Student: The target is a ParB/Sulfiredoxin domain-containing protein, with this sequence: MENIKKAIKEAIKNCKDRSKLLNDIREYLHKEISEVNQPIDLVKWVPIKDVQPNDYNPNSVAKVEMGLLYKSIKHDGYTQPIVTIYDEDIKKYVIVDGFHRYFTCLQNKDIQERNKGLLPIVVIEKDKNERMAATVRHNRARGSHSISGMSSMVFDMLENGWTEDEICNHLGMEPEEVLKLKHITGFSKLFENVEYKKTWQTKKMIRIKKEYNEQN

The starting minibinder is: SPGLSEEVREKLRIALSYVRDTKDTLHDIMTNYGEPYGPDFLMAVQQMYLAASRIERKIVRLLQ

This is the structural model for those sequences.
């Protein structure tokens, strides 16, 4: 143990990027110690600019919820990592779960300065379609997202050409659940009028945010 | 895409550079200038950032 501690102290002394050194050491240990082969064992501290939301997550910034989370992070620091999948096309960690922990850092300079511009993330290995499903599963399992939040995601999947059967299969939803969400989200507005505009899409996002905030 | 001319590939690389610069500027706005304008402004800029990421993905896939 003393020889290992000495070698690590020398590496810290000589390194130009301590966060990279930390991530590299953790990655080596995670790879070599197979007994703890879970994403949570390999927390990485990465620049904020390397992290982004996914296209399928409901974008809610409830003022009260964000204020409580900010106070918690300010007093206790980050106790939970942001769950991500790495996207090689854009070279970004795309958020599966933890949007509000990400947004708290983005919004608050005191948090950014304390974190030295870094965010704690873990990486799960999923393909693109599984990324969409994992986002919904994580949101449902947490119980933090409303029916309206799930409705927004189902609505976006339908707009992107997903069939109802594909949605049910990938999200573990029953056909009755998808039908119920179509009624709640105003999905019928997609079929109402040829005058539907991008402004309606913006109003749709505002409505989804409002419904999400009202449902806890 | 194997069928693209080198001229078209070069133009796509130029467009990719512009998209990446746009993303950097939008991110700078969000992290260094966005706090006084509140969360709705940050969300709006973030949506533009995500749209740029979609364009970036498409260009990268064409260049593969």
């Amino acid at each position: 143990m003393e020889n290992i501690k000495k070698a690590i102290k020398e590496a810290i002394k000589n390194c130009k990027d301590r966060s990279k050194l930390l991530n590299d050491i953790r990655e080596y240990l995670h790879k070599e110690i197979s007994e703890v082969n879970q994403p949570i064992d390999l927390v990485k501290w990465v620049p904020i600019k390397d992290v982004q939301p996914n296209d399928y997550n409901p974008n809610s910034v409830a003022k009260v919820e964000m204020g409580l989370l900010y106070k918690s992070i300010k007093h206790d620091g980050y106790t939970q990592p942001i769950v991500t999948i790495y996207d090689e096309d854009i070279k970004k960690y795309v958020i599966v779960d933890g949007f509000h922990r990400y947004f708290t850092c983005l919004q608050n300079k005191d948090i950014q300065e304390r974190n030295k511009g870094l965010l704690p993330i873990v990486v799960i290995e999923k393909d693109k379609n599984e990324r969409m499903a994992a986002t919904v599963r994580h949101n449902r399992a947490r119980g933090s997202h409303s029916i309206s939040g799930m409705s927004s995601m189902v609505f976006d999947m339908l707009e992107n050409g997903w069939t109802e059967d594909e949605i049910c299969n990938h999200l573990g939803m029953e056909p009755e659940e998808v039908l119920k969400l179509k009624h709640i989200t105003g999905f019928s507005k997609l079929f109402e009028n040829v005058e539907y505009k991008k402004t309606w899409q913006t109003k749709k996002m505002i409505r989804i945010k409002k419904e999400y905030n009202e449902q806890n | 895409s194997p069928g693209l001319s080198e001229e078209v590939r070069e133009k796509l690389r130029i467009a990719l550079s512009y998209v990446r610069d746009t993303k950097d500027t939008l991110h700078d706005i969000m992290t260094n200038y966005g706090e006084p304008y509140g969360p709705d402004f940050l969300m709006a800029v973030q949506q533009m950032y995500l749209a740029a990421s979609r364009i970036e993905r498409k260009i990268v896939r064409l260049l593969q």

Tutor: All structures and binding changes here are computational predictions, not observations.

Student: The first mutant combines K23T and R54Q. K23 sits near the target's like-charged K92, and R54 forms a salt bridge with its D55. What happens?

Tutor: It is a far poorer predicted binder, with no reliable placement on the target. Losing the salt bridge may outweigh any relief from repulsion, but the two mutations can't be separated.

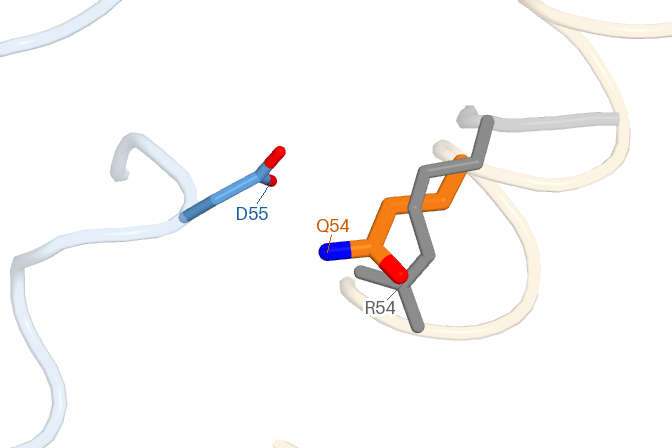
R54Q beside the target's D55, with the old side chain gray, the new one orange and target residues blue. Throughout, dashed lines are the polar contacts of just the one model drawn; the discussion ignores those that don't recur across predictions.

Student: What about T31N? This first-helix threonine only grazes the target's I48, L106, K109 and Q112.

Tutor: The modelled interface deteriorates sharply, and again the binder's position is uncertain. Such light contacts don't explain that, though the more polar asparagine may suit this partly greasy spot poorly.

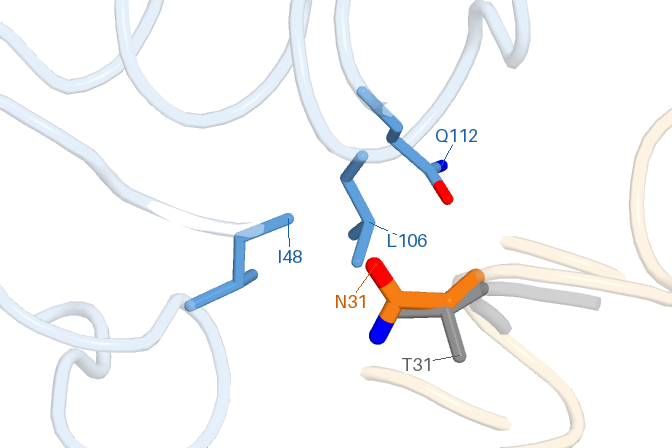
T31N, laid onto the earlier pose, with the target's I48, L106 and Q112.

Student: The binder's last residue brushes the target's D89. How does Q64R fare there?

Tutor: It is expected to be a stronger binder and becomes the running best. R64 forms a salt bridge with D89, while the binder's R57 stops packing against the target's D87. The new charge pair plausibly helps.

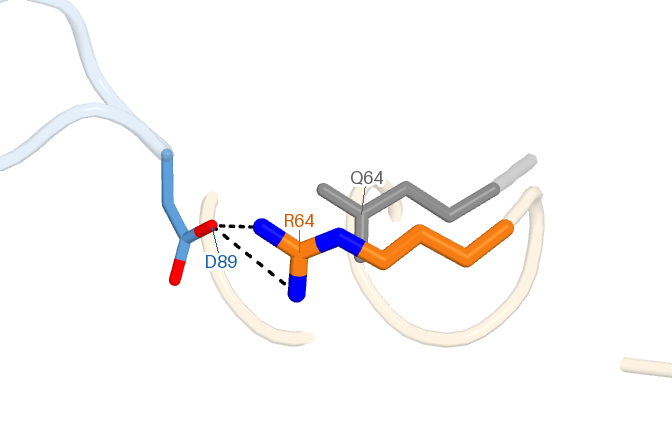
Q64R with the target's D89.

Student: Next come G34S and Q46M. G34 has no lasting contact, while Q46, in the second helix, rests on the target's P53 and F99.

Tutor: The modelled interface improves, so both carry forward. M46 keeps those partners and adds the target's Y102 and F103, whereas S34 just skims its L106. A flexible, nonpolar methionine should suit that aromatic patch, although neither mutation is tested alone.

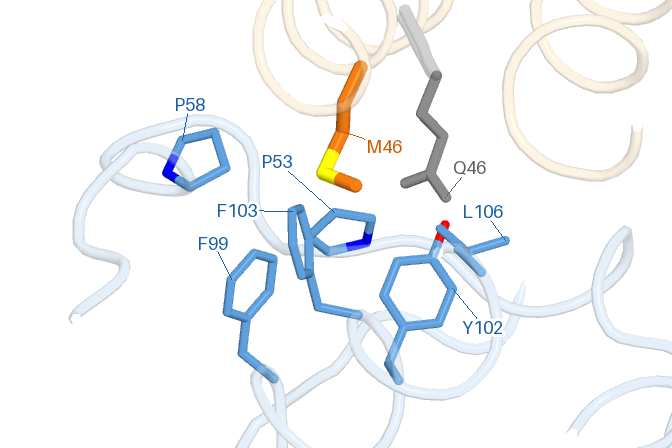
Q46M among the target's P53, P58, F99, Y102, F103 and L106.

Student: And K23W with L42I? K23 is still near the target's K92, and L42 lies against its F103, L106 and Q107.

Tutor: That pair is computed to be unfavorable. W23 packs against the target's K49 and K92 and hydrogen-bonds to its Q52, but I42 retains only F103. The binder's P39 and M43 also lose aromatic contacts, so poorer central packing may outweigh what tryptophan adds.

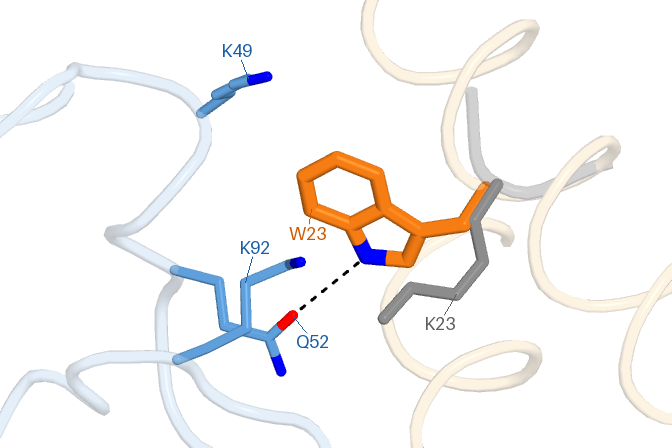
K23W with the target's K49, Q52 and K92, the old binder laid onto the new pose.

Student: What do H27F and P36E do? H27 leans on the target's I48 and K49, and P36 has no regular partner.

Tutor: They give a better predicted binder, the new running best. F27 touches the same residues, perhaps matching their hydrocarbon portions better. E36 makes no consistent contact, but the nearby backbone of S34 gains a hydrogen bond to the target's Q107. Either mutation could be responsible.

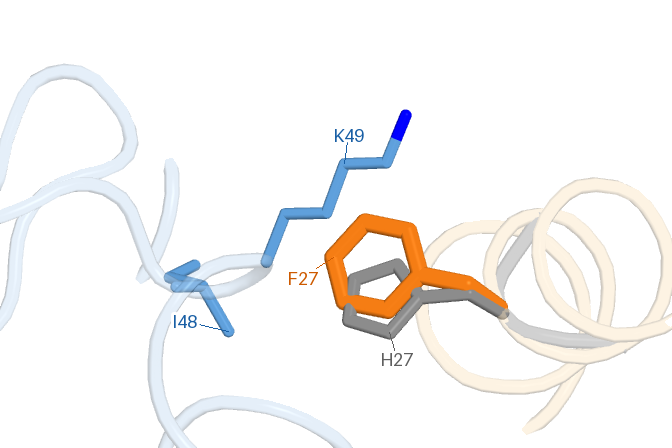
H27F with the target's I48 and K49, the old binder laid onto the new pose.

Student: Suppose we apply F27Q and P39E, changing that phenylalanine on I48 and K49 and a proline that meets the target's F103 and Q107.

Tutor: Predicted binding is about the same, so the running best stays. Q27 keeps only K49, while E39 holds the proline's partners and adds the target's V61. A loss and a gain may cancel, or both positions may be tolerant.

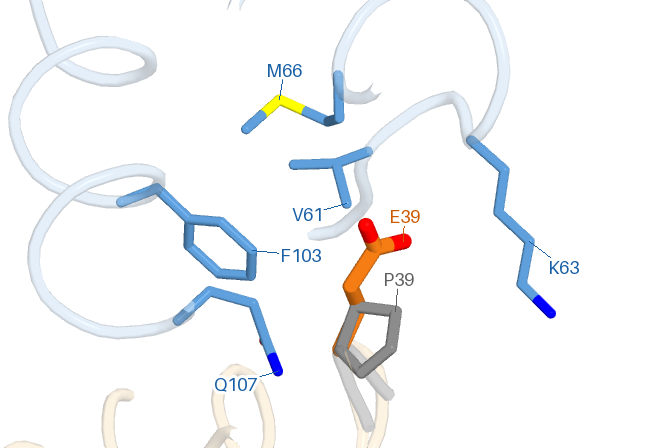
P39E with the target's V61, K63, M66, F103 and Q107.

Student: How about L42V with R54N? L42 spans the target's F103, L106 and Q107, and R54 pairs with its D55.

Tutor: This mutant is expected to be a weaker binder. V42 reaches only F103, and N54 hardly meets D55. Both side chains are shorter, and the lost packing and lost salt bridge could each contribute.

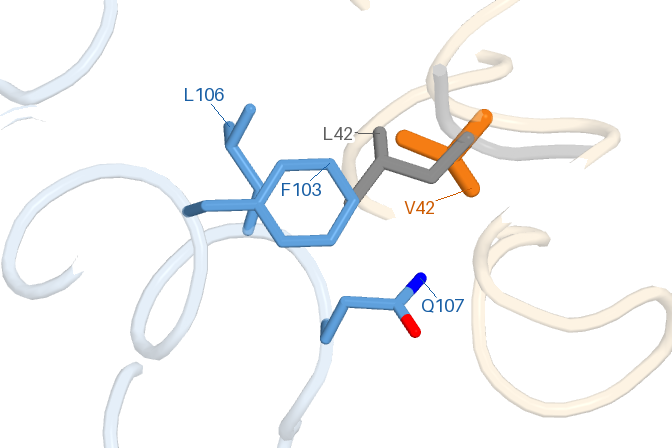
L42V with the target's F103, L106 and Q107.

Student: What if L42F alone puts a ring against those same target residues?

Tutor: It is computed to be strongly unfavorable. F42 still touches them all, but the backbone hydrogen bonds from the binder's T31 to the target's Q112 and from S34 to Q107 disappear. The bulkier ring probably nudges the first helix out of place.

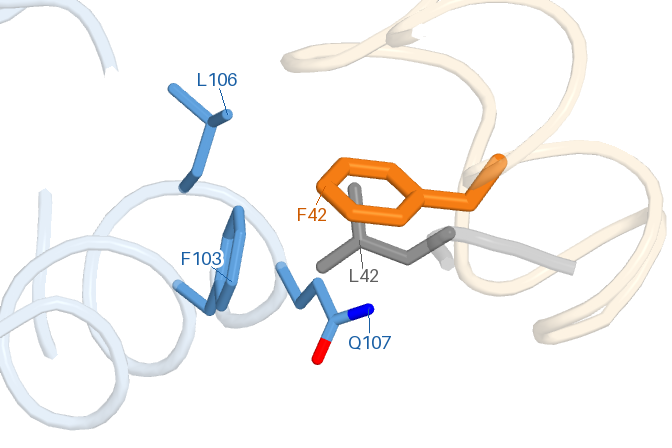
L42F with the target's F103, L106 and Q107.

Student: Then L42A with Y49W? The leucine has the same neighbors, and the binder's Y49 packs against the target's Q52.

Tutor: The result is a much poorer predicted binder. W49 adds the target's P53, but A42 keeps only F103, and the binder's D24 loses its salt bridge to the target's K49. Tryptophan may share the blame, yet the mutants at 42 together suggest a site that fits leucine's size and shape.

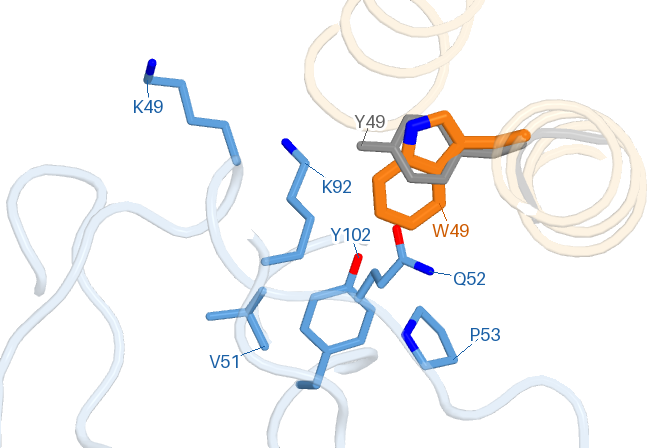
Y49W with the target's K49, V51, Q52, P53, K92 and Y102.

Student: Now N32E and R64Q. N32 hydrogen-bonds to the target's K109, and R64 has its salt bridge to D89.

Tutor: The modelled interface is about as good as before, and neither is kept. E32 bonds to K109 through its backbone, without a salt bridge, and Q64 hydrogen-bonds to D89. That bond may partly substitute for the charge pair.

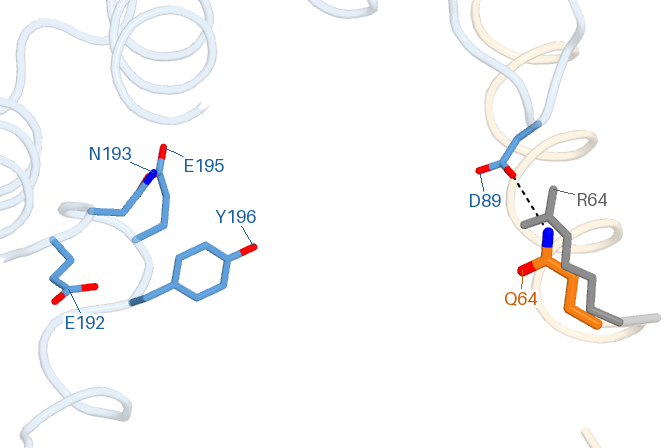
R64Q with the target's D89, E192, N193, E195 and Y196.

Student: E56 rests on the target's I90. What does reversing its charge with E56K do?

Tutor: The modelled interface deteriorates. K56 still packs against I90 and adds a hydrogen bond to its backbone, while the binder's Y49 loses the target's Q52. These contacts give no clear explanation, though another positive charge could crowd an arginine-rich stretch of the binder.

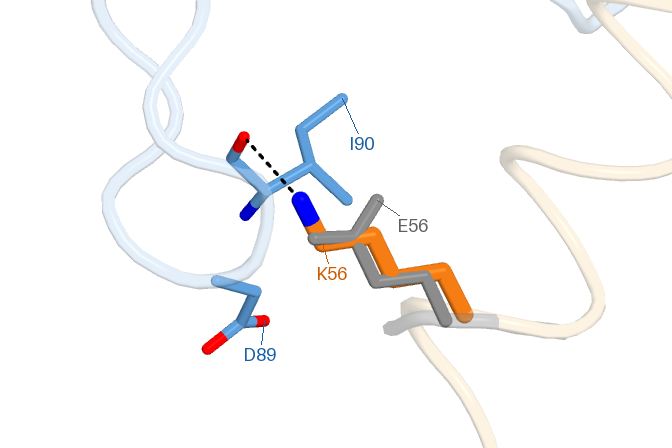
E56K with the target's D89 and I90.

Student: What of R61K with L62Q? R61 forms a salt bridge with the target's D89, and L62 has no stable contact.

Tutor: Together they are computed to be unfavorable. K61 scarcely reaches D89, and Q62 stays uninvolved. Arginine's longer reach may matter beyond its charge, although L62Q could affect the helix itself.

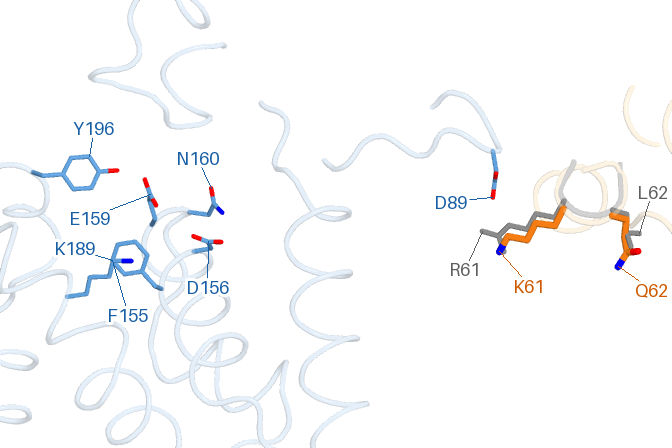
R61K and L62Q with the target's D89, F155, D156, E159, N160, K189 and Y196.

Student: And S34V with R61S? S34's backbone bonds to the target's Q107, while R61 pairs with D89.

Tutor: A weaker binder is expected. V34 loses the hydrogen bond and only brushes the target's L106 and Q107, and S61 has no lasting contact. This again fits a need for arginine at 61, but valine may cost something too.

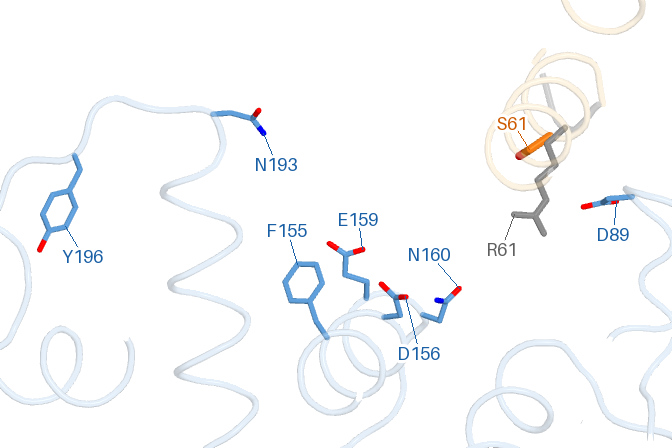
R61S with the target's D89, F155, D156, E159, N160, N193 and Y196.

Student: Consider E56R and R57S. E56 touches the target's I90, and R57 forms a salt bridge with its D87 while lying against D89 and I90.

Tutor: Here the modelled interface deteriorates greatly. R56 hydrogen-bonds to the backbone of D89, but S57 merely grazes I90, and the binder's R54 and V60 lose packing too. An arginine one position earlier apparently can't replace R57, and positive charge at 56 may itself hurt.

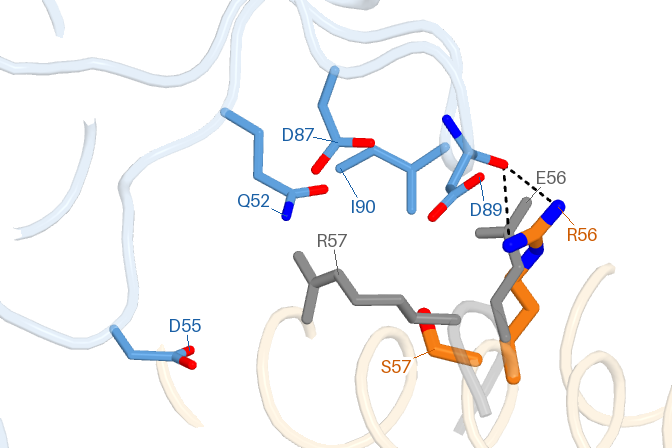
E56R and R57S with the target's Q52, D55, D87, D89 and I90.

Student: How does T31V fare with R64Q? T31's backbone bonds to the target's Q112, and R64 pairs with D89.

Tutor: Predicted binding changes little, leaving the running best in place. V31 keeps the backbone bond, and Q64 again hydrogen-bonds to D89. Valine resembles threonine in shape, as asparagine doesn't, so shape may count more than the hydroxyl. R64 also seems less important in this background than when it was introduced.

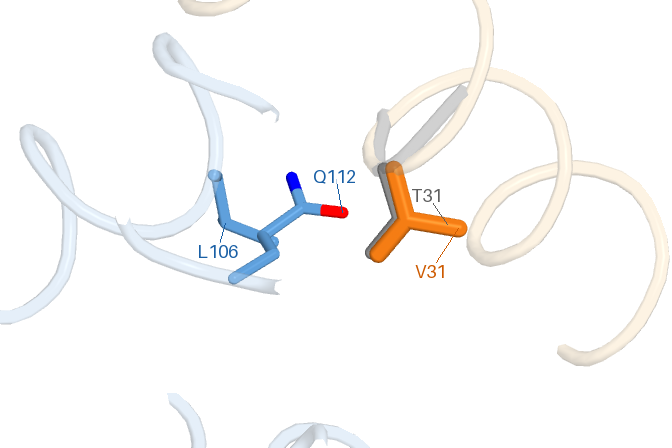
T31V with the target's L106 and Q112.

Student: What about N32E with S34G? N32 bonds to the target's K109, and S34's backbone to its Q107.

Tutor: The pair is computed to be roughly neutral and isn't kept. E32 makes a backbone bond to K109, while G34 only lightly touches Q107. Serine thus looks dispensable here, which hints, without proving, that Q46M drove their earlier joint gain.

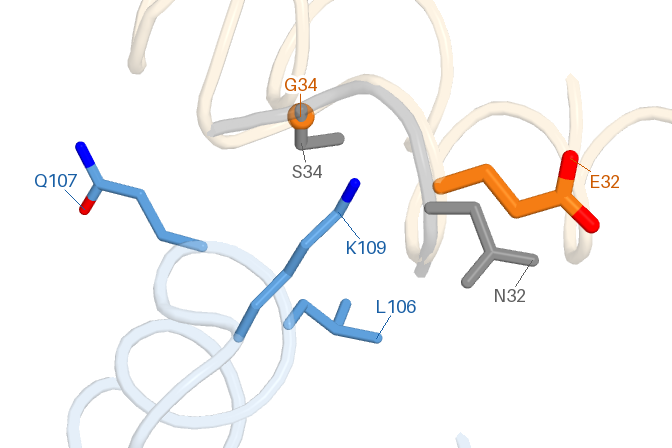
S34G and N32E with the target's L106, Q107 and K109.

Student: And S34L alone, at that same backbone bond to Q107?

Tutor: It is expected to be a much weaker binder. L34 packs against the target's L106 and Q107, but its backbone bond is gone, as are T31's bond to the target's Q112 and E35's packing on K109. Taken with glycine, serine and valine, this suggests there is room only for a small residue.

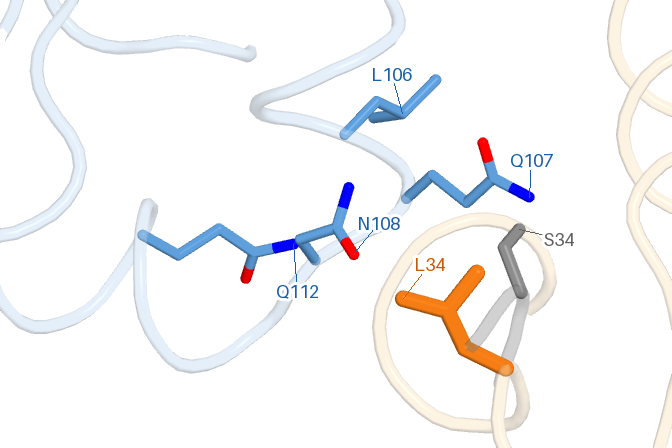
S34L with the target's L106, Q107, N108 and Q112.

Student: Which design is best overall?

Tutor: The one carrying H27F, G34S, P36E, Q46M and Q64R. It is a far better predicted binder than the start, with a confidently modelled interface. Its sequence is: SPGLSEEVREKLRIALSYVRDTKDTLFDIMTNYSEEYGPDFLMAVMQMYLAASRIERKIVRLLR

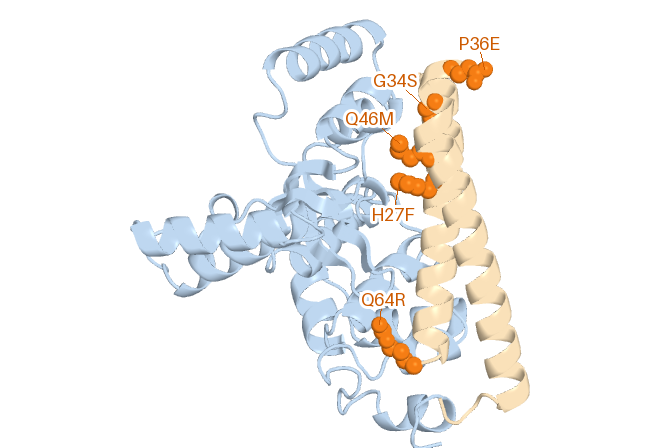
The final complex, with the target pale blue, the binder pale orange and the mutated side chains as orange spheres.

Student: So what does this target want from a binder?

Tutor: The predictions favor a nonpolar center, with the binder's L42, M43 and M46 covering the patch around the target's F99, Y102, F103 and L106. Leucine is preferred at 42, even over a larger ring.

Along the second helix, they favor arginines at 54, 57 and 61, facing the target's D55, D87 and D89, although each was only replaced alongside another mutation. Position 64 accepts arginine or glutamine in the later designs.

On the first helix, they favor a small, branched residue at 31 and serine or glycine at 34, close to the target's Q112 and Q107. F27 covers the target's I48 and K49, but positions 27, 32 and 39 appear to allow alternatives.

They argue against asparagine at 31, bulk at 34, resizing 42, positive charge at 56 and shortening the arginines at 54, 57 and 61. An added contact is a poor guide when neighboring contacts are lost with it.